# Tuning an antibody against a GIY-YIG domain protein

The target is a GIY-YIG domain-containing protein from Alphaproteobacteria: MPVQAGFVYVIGCADARGYVTYVGWTVDLDRRLARHNAGTGAKSTRGRVWSLLYAERLGDRRAAMSREWNLKRDRALRRRLALAAQGLG

The starting binder is an antibody Fv: VH: QVQLQQSGPRLVRPSQTLSLTCAISGDSITSGIAAYSWIRQSPSRGLEWLGRTSYNSRWRNDYAVSVKSRITVNPDTSRNQFTLQLNSVTPEDTALYYCARAAIVVTSGDVISKFYWGQGTLVTVSS VL: QSALTQPASVSGSPGQSITISCTGTSSDVRYWEYVNWYQQHPDKAPKVLLYEVSRRASGVSSRFSGSKSGNTASLTISGLQAEDQADYHCSSLASGNVAVFGGGTKLTVL

Predicted structure:
């Protein structure tokens, strides 16, 4: 059986309130982003329009959850990613 | 290694549509987060940004106000290329046209941008 | 008429430092956070030197540095060399998510 990929991801939003990011994990990036944009993803992502800034595929669920925890603590990297994405226009 | 190869006609008549293509090799245009732009250059106006199609899980387009009514920039994922269409051209659209790619690369501990330019296509609009 | 103003020309001697300015009047913060600098030799495509004001593109010498103050961004070239003779352009992001270029500066190495 194929190994189910786990993804750690960072999404970003630039609006009148400034620039914010959210870190999560999923087995389906497209579906998860759609849920965030529909307001059914998480409390902190409601009322915003999100773009995918970064995704990393990991071999199992445990690795994805561990990487998610580390990315949640690395605010400087997430800020760099948001600034770089905005710079592309 | 990523390369951008431009193609399209070098002579276009006034009132016609200018169409140029930029083919990308060495990476997919849907790989990661990237922006794909058209820029032109003339002696009288220098460098002029025309428009962009950007990929970040979905495509979005942005156009310069001066050409917004006449321009379309489209990706073609099946051919790994993007195009410029500029309608109703006049001799003032005569310029050297460039395509360009800007892509985000995540490294250990940093996020950098990489930049690529096509070779340029001189387009003359004249009868 | 360019939204970003650059001097038409600057000159310097080998080994000197020179600075090229890029000035606008917009209160849009993106004009001043997303300034890029480009080098263009005759008959060549532009090459990105700096992006986000001061970040060097891959492979660009540390002789090239960037800064901003108020409504002006600056490109500084230290230890000027003959191959630095080229046109230099600045760009930034403006409102409406559009890019704008300066008028360009011709650098002559004496």
């Amino acid at each position: 059986m194929p190994v189910q990929a786990g993804f750690v991801y960072v999404i970003g939003c630039a609006d009148a309130r400034g620039y914010v990011t959210y870190v999560g994990w999923t087995v389906d990036l497209d579906r998860r982003l759609a849920r965030h944009n529909a307001g059914t993803g998480a409390k902190s992502t409601r009322g915003r329009v999100w773009s995918l800034l970064y995704a990393e595929r990991l071999g199992d669920r445990r690795a994805a959850m561990s990487r998610e925890w580390n990315l949640k603590r690395d605010r400087a990297l997430r800020r760099r990613l948001a600034l770089a994405a905005q710079g592309l226009g | 290694q990523v390369q951008l190869q431009q193609s399209g006609p070098r002579l276009v008549r006034p009132s016609q549509t200018l169409s140029l293509t930029c083919a990308i090799s060495g990476d997919s245009i849907t790989s990661g987060i990237a922006a794909y732009s058209w820029i032109r250059q003339s002696p009288s106006r220098g460098l002029e940004w025309l428009g962009r199609t950007s990929y970040n899980s979905r495509w979005r387009n942005d156009y310069a106000v001066s050409v917004k009514s006449r321009i379309t920039v489209n990706p073609d994922t099946s051919r790994n290329q993007f195009t410029l269409q500029l309608n109703s051209v006049t001799p003032e659209d005569t310029a050297l046209y460039y395509c360009a790619r800007a892509a985000i690369v995540v490294t250990s501990g940093d996020v950098i941008s990489k930049f690529y330019w096509g070779q340029g296509t001189l387009v003359t609009v004249s009868s | 008429q360019s939204a970003l103003t650059q001097p038409a020309s600057v000159s310097g001697s080998p080994g000197q430092s020179i600075t090229i300015s890029c000035t606008g009047t917009s209160s849009d913060v993106r004009y001043w956070e997303y300034v890029n600098w480009y080098q263009q030799h005759p008959d060549k495509a532009p090459k990105v030197l700096l992006y986000e004001v001061s970040r060097r593109a891959s492979g660009v010498s540390s002789r090239f540095s960037g800064s901003k103050s108020g409504n002006t961004a600056s490109l500084t070239i230290s230890g000027l060399q003959a191959e630095d003779q080229a046109d230099y352009h600045c760009s930034s992001l403006a409102s409406g998510n559009v890019a704008v270029f300066g008028g360009g500066t011709k650098l002559t190495v004496l």

Antibody residues carry H: for the heavy chain or L: for the light chain, and target residues have no prefix. Numbering runs sequentially along each chain.

The site combines a strand running from S51 to R57, a helical stretch from L77 to L88 followed by the terminal G89, and a helix bearing L29 and D30. In the starting design, the CDR-H1 and CDR-H2 loops meet the strand, while CDR-H3 lays H:I104, H:V106 and H:V111 across a largely hydrophobic surface that includes Y54, L81 and L88. L:Y34 sits against L83, Q86 and G87, and both H:D110 and L:E52 form salt bridges with R80.

All structures and binding effects here are computed, not measured, and each verdict reflects how a structure prediction model rates the interface. Every mutant is built on and compared with the parent, the best design so far.

1. H:S108->N, in CDR-H3, is predicted to leave binding about the same. Neither serine nor the larger asparagine makes a lasting contact with the target, so there is probably little to gain or lose by trading these polar side chains. The starting design remains the parent.

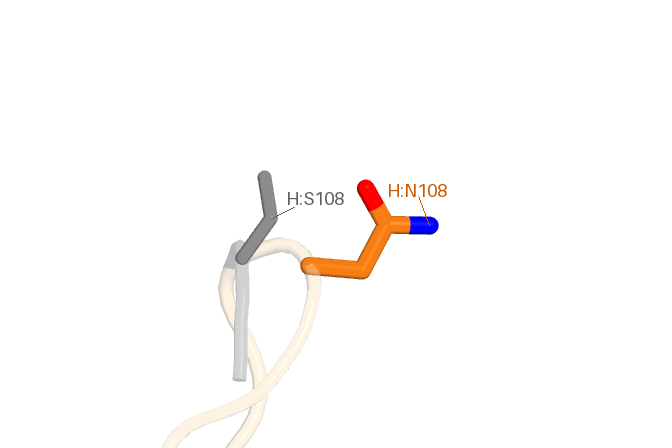
H:S108->N has no target residue near enough to draw; close-ups show the old side chain in gray, the new one in orange and target residues in blue. Only one of the repeated predictions is pictured each time, with dashes for its possible hydrogen bonds; the text counts only contacts that most of the models share.

2. H:I33->V, in CDR-H1, has no clear effect on predicted binding. Valine is one carbon shorter than isoleucine but rests against L53 just the same, suggesting that either branched hydrophobic side chain serves. The parent is unchanged.

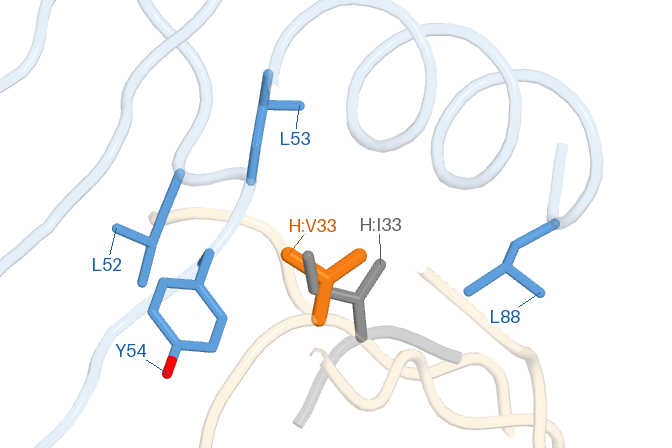
H:I33->V is shown with L52, L53, Y54 and L88.

3. Combining H:N56->S in CDR-H2, H:D110->N in CDR-H3 and L:N97->R in CDR-L3 leaves predicted binding roughly level. H:S56 keeps the hydrogen bond to the L52 backbone but no longer nestles against that residue, and neutral H:N110 gives up the R80 salt bridge. L:R97 adds a hydrogen bond to the G89 backbone, while L:Y34 loses its bond to the L83 backbone. Gains and losses may cancel, or each may be small. None of the substitutions is kept.

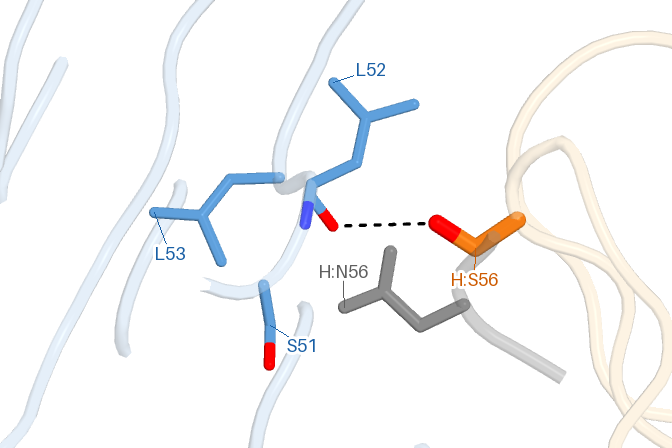
H:N56->S appears beside S51, L52 and L53.

4. With H:D110->L, binding is predicted to hold steady, and the parent stays. The R80 salt bridge disappears and leucine finds no stable partner, although H:I33 picks up contact with L52. Together with mutant 3, this suggests the bridge is dispensable, perhaps because L:E52 also pairs with R80.

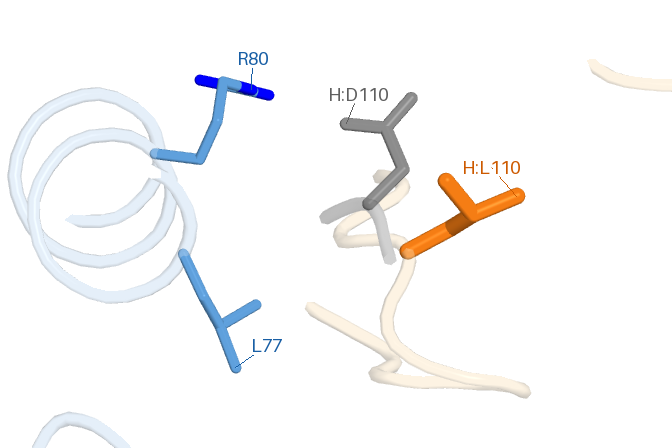
H:D110->L is drawn with L77 and R80.

5. H:R52->Y, in CDR-H2, is predicted to diminish binding and is dropped. The arginine only grazes L88 and G89, yet with tyrosine the antibody cannot be placed reliably on the target. A flexible, positive side chain may suit the target's C-terminal end better than a rigid ring, but such faint contacts do not establish the cause.

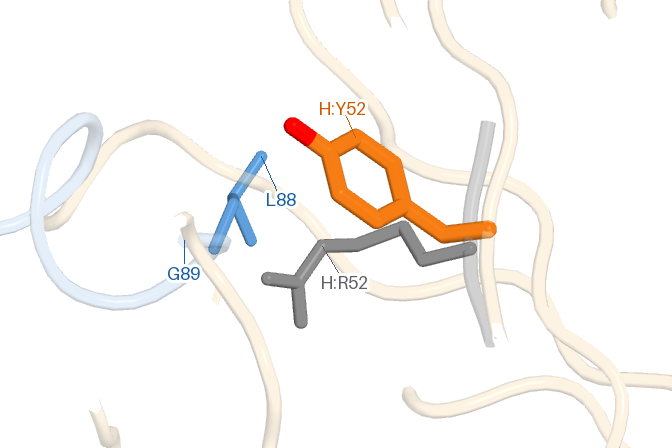
H:R52->Y is overlaid on the parent's pose near L88 and G89.

6. Together, H:I33->V and the CDR-H2 substitutions H:Y55->R and H:N56->R are predicted to boost binding. H:V33 now lies against L52 and Y54 as well as L53. Where H:Y55 has no consistent contact, H:R55 forms a salt bridge with D30. H:R56 trades asparagine's hold on L52 for contact with S51 and a hydrogen bond to the G89 backbone. Valine alone changes little in mutant 2, so the long reach of the arginines is a plausible explanation, though this mutant cannot divide the credit. It becomes the parent.

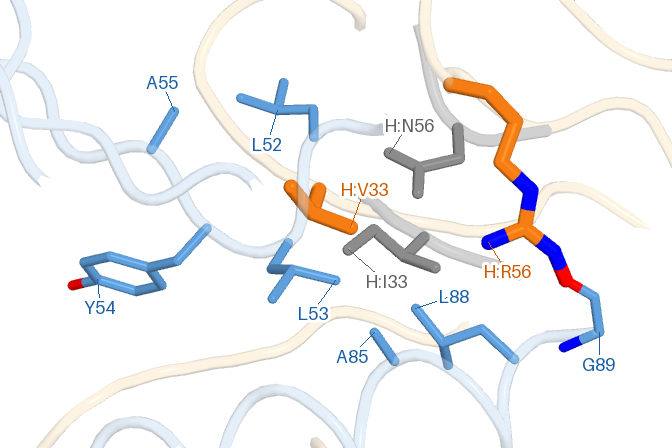
H:I33->V and H:N56->R are shown with L52, L53, Y54, A85, L88 and G89.

7. A boost in binding is predicted for H:S54->T, in CDR-H2. Serine has no persistent contact, and threonine merely brushes L88 and G89. The clearer changes lie elsewhere, as H:R55 settles against L29 and H:I104 against Y54. Threonine's extra methyl group may therefore act indirectly, by steadying the loop or adjusting how the antibody sits. This mutant is the new parent.

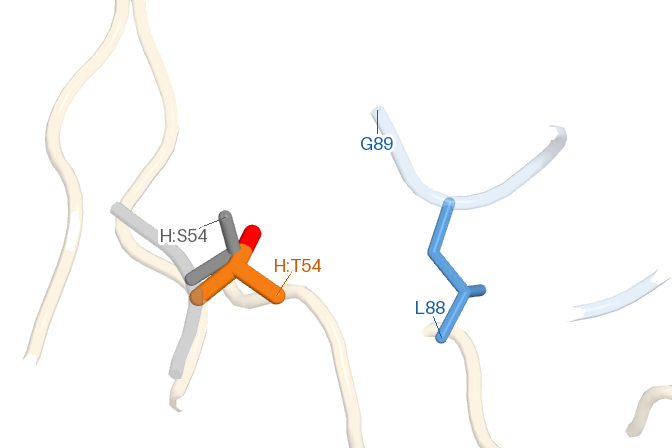
H:S54->T sits near L88 and G89.

8. H:S57->R, further along CDR-H2, is expected to diminish binding and is not kept. Serine lies at the fringe of L33, N37, W50, S51 and L52. Arginine instead leans on V49, and H:R55 loses contact with L29. The larger side chain may be hard to accommodate without disturbing its neighbors.

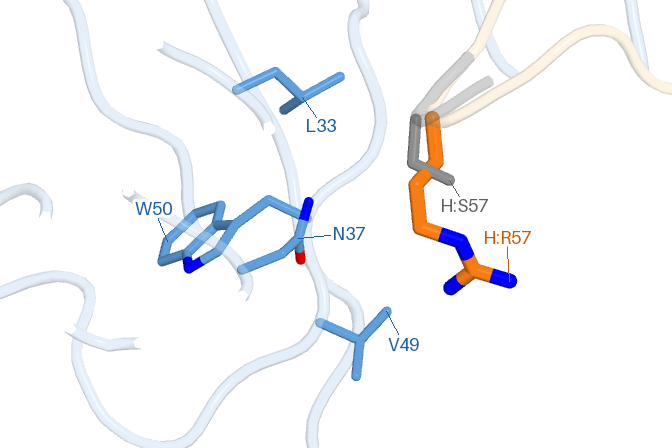
H:S57->R is drawn among L33, N37, V49 and W50.

9. Predicted binding hardly moves with H:T30->I, in CDR-H1. Threonine skims F7 and L29, and isoleucine skims only F7. The position seems too peripheral for extra hydrophobicity to pay off, and the parent keeps threonine.

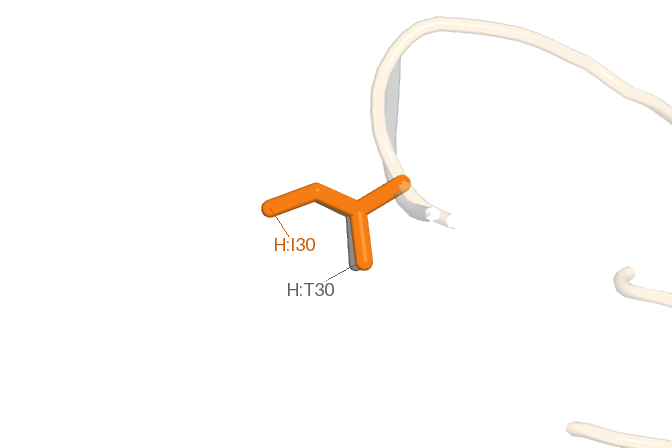
H:T30->I is shown with no target residue close enough to draw.

10. H:R56->Y is predicted to diminish binding sharply. In the current parent, arginine rests against S51 and hydrogen-bonds to the backbones of L52, A85 and G89. Tyrosine retains only the G89 bond. H:S57 gains contact with L33, but H:R55 slips off L29 and H:I104 off Y54. A stiff ring with one hydroxyl probably cannot replace arginine's spread of hydrogen-bond donors, which links the strand to the C-terminal helix. Arginine stays.

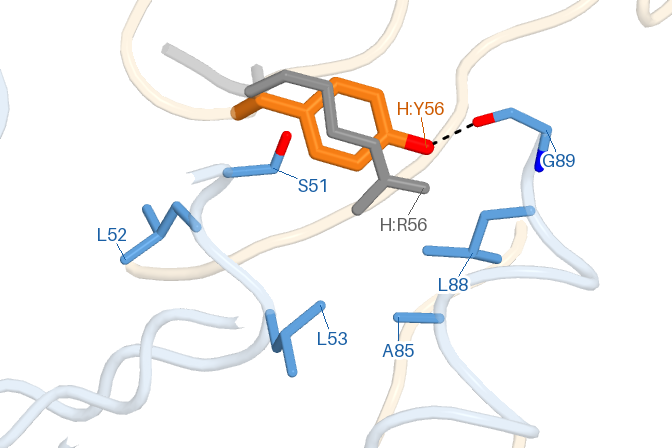
H:R56->Y appears with S51, L52, L53, A85, L88 and G89.

11. H:R55->L, with L:Y34->T in CDR-L1 and L:L93->Y in CDR-L3, greatly diminishes predicted binding. H:L55 holds neither D30 nor L29. L:T34 still touches Q86 but lacks tyrosine's hydrogen bonds to Q86 and the L83 backbone, and L:Y93 meets Q86 in place of G87. The whole antibody shifts: new contacts form, including a hydrogen bond from H:S57 to D30, while H:V33 leaves L52 and L53 and H:R52 loses a bond to the L88 backbone. No single substitution can be blamed, and all are discarded.

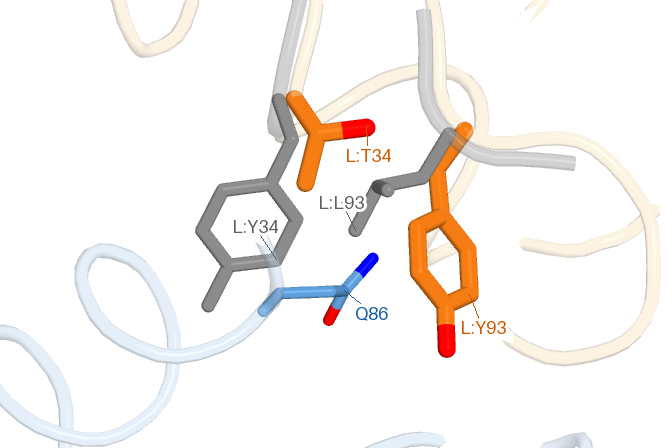
L:Y34->T and L:L93->Y are shown near Q86, with the parent overlaid on the new pose.

12. For H:R56->T, the prediction is diminished binding, so the parent stands. Threonine makes a backbone-to-backbone hydrogen bond with L52, but arginine's contacts with S51, A85 and G89 vanish, and H:R55 again loses L29. Threonine appears too short to span the gap to the helix.

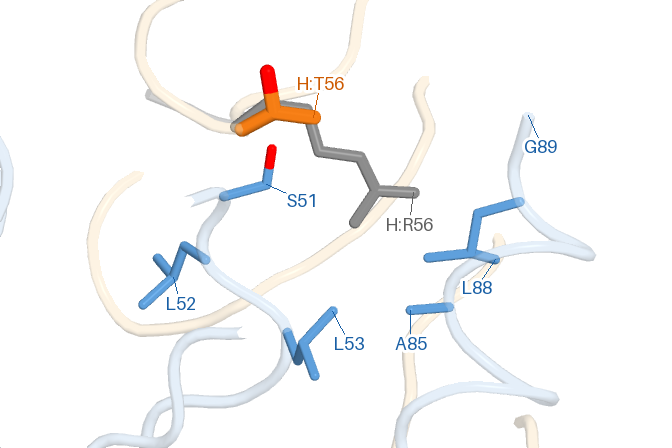
H:R56->T is drawn with S51, L52, L53, A85, L88 and G89.

13. The combination of H:T30->L and H:V33->L in CDR-H1 with H:V106->I in CDR-H3 is predicted to diminish binding and is set aside. H:L30 only brushes F7. H:L33 keeps L52 and L53 but exchanges Y54 for A85 and L88, while H:I106 adds L77 to valine's Y54 and L81. These contacts do not readily explain the decline, although the added bulk may strain an already snug fit.

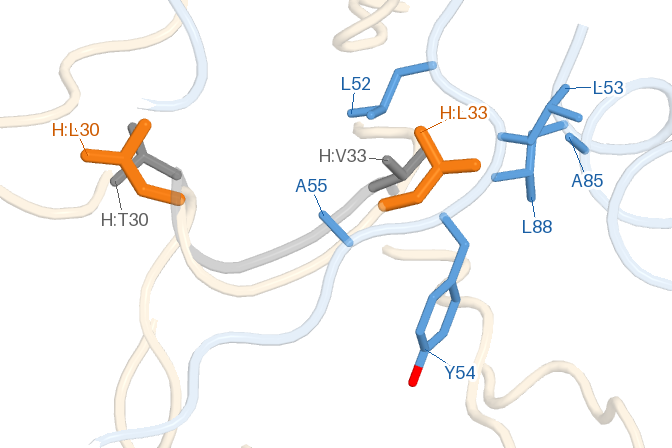
H:V33->L and H:T30->L are shown in a view that includes L52, L53, Y54, A85 and L88.

14. H:R55->Q, L:Y34->F and the CDR-L2 substitution L:R55->Y are together predicted to diminish binding severely. No reliable pose emerges, so the new contacts are unknown. Glutamine lacks the charge to form a salt bridge with D30, and phenylalanine lacks tyrosine's hydrogen-bonding hydroxyl. Replacing L:R55 removes a positive charge beside R80, but any relief of repulsion is apparently outweighed. The parent is retained.

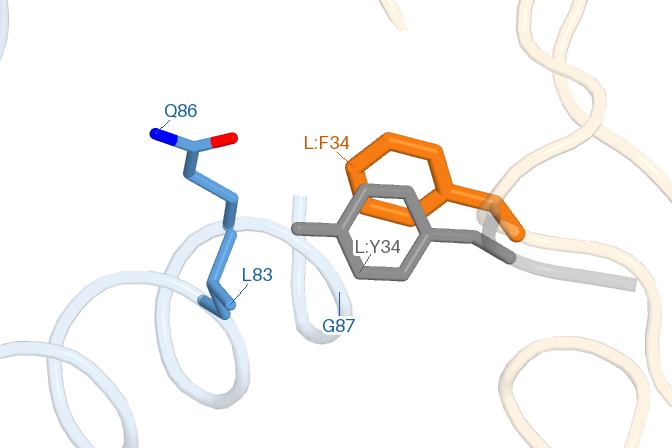
L:Y34->F is overlaid on the parent's pose beside L83, Q86 and G87.

15. Predicted binding is steeply diminished by H:R55->Y, H:S57->Y and H:I104->R, and the mutant is rejected. Again the antibody has no dependable placement. The substitutions remove the partner of D30, enlarge a small residue at the rim, and put a charge where isoleucine fits among Y54, A84, A85 and L88. Burying that charge is likely costly, but its effect is not isolated.

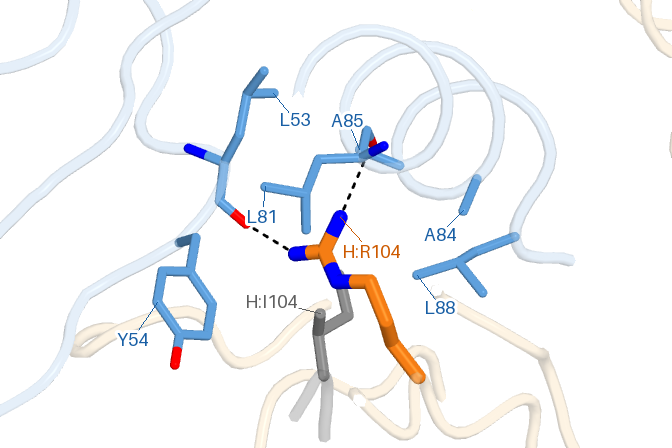
H:I104->R is drawn with L53, Y54, L81, A84, A85 and L88.

16. H:R56->N, which restores the starting residue, is predicted to diminish binding and is not adopted. Like threonine, asparagine makes only a backbone-to-backbone bond with L52, giving up S51, A85 and G89, and H:R55 loses L29. This reversal isolates one substitution from mutant 6 and indicates that H:R56 contributes, at least in the current parent.

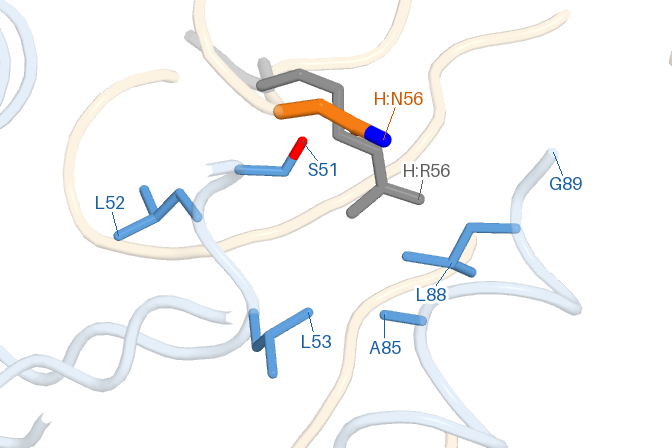
H:R56->N appears with S51, L52, L53, A85, L88 and G89.

The best design overall is mutant 7, which carries H:I33->V, H:S54->T, H:Y55->R and H:N56->R: VH: QVQLQQSGPRLVRPSQTLSLTCAISGDSITSGVAAYSWIRQSPSRGLEWLGRTTRRSRWRNDYAVSVKSRITVNPDTSRNQFTLQLNSVTPEDTALYYCARAAIVVTSGDVISKFYWGQGTLVTVSS VL: QSALTQPASVSGSPGQSITISCTGTSSDVRYWEYVNWYQQHPDKAPKVLLYEVSRRASGVSSRFSGSKSGNTASLTISGLQAEDQADYHCSSLASGNVAVFGGGTKLTVL

It is predicted to bind far better than the starting design, with moderate confidence in the modelled interface.

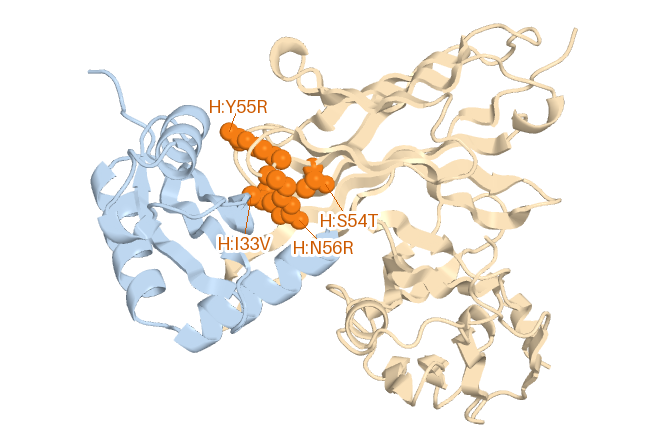
The final complex is shown with the target in pale blue, the antibody in pale orange and the side chains that differ from the start as orange spheres.

Against this target, the predictions favor a hydrophobic center bordered by long polar side chains. In the center, branched aliphatic residues at H:V33, H:I104, H:V106 and H:V111 cover the strand and the C-terminal helix. At the border, CDR-H2 offers the clearest preferences: arginine at H:56 to reach backbone groups on both strand and helix, threonine over serine at H:54, arginine over tyrosine at H:52, and serine over arginine at H:57. A positive H:R55 facing D30 and a hydrogen-bonding L:Y34 also appear useful, although that evidence comes only from combined substitutions.

The predictions are indifferent to the single substitutions tried at H:30, H:108 and H:110, even when a salt bridge is lost. They argue against short or aromatic replacements for H:R56 and, more tentatively, against adding bulk or charge to the hydrophobic center.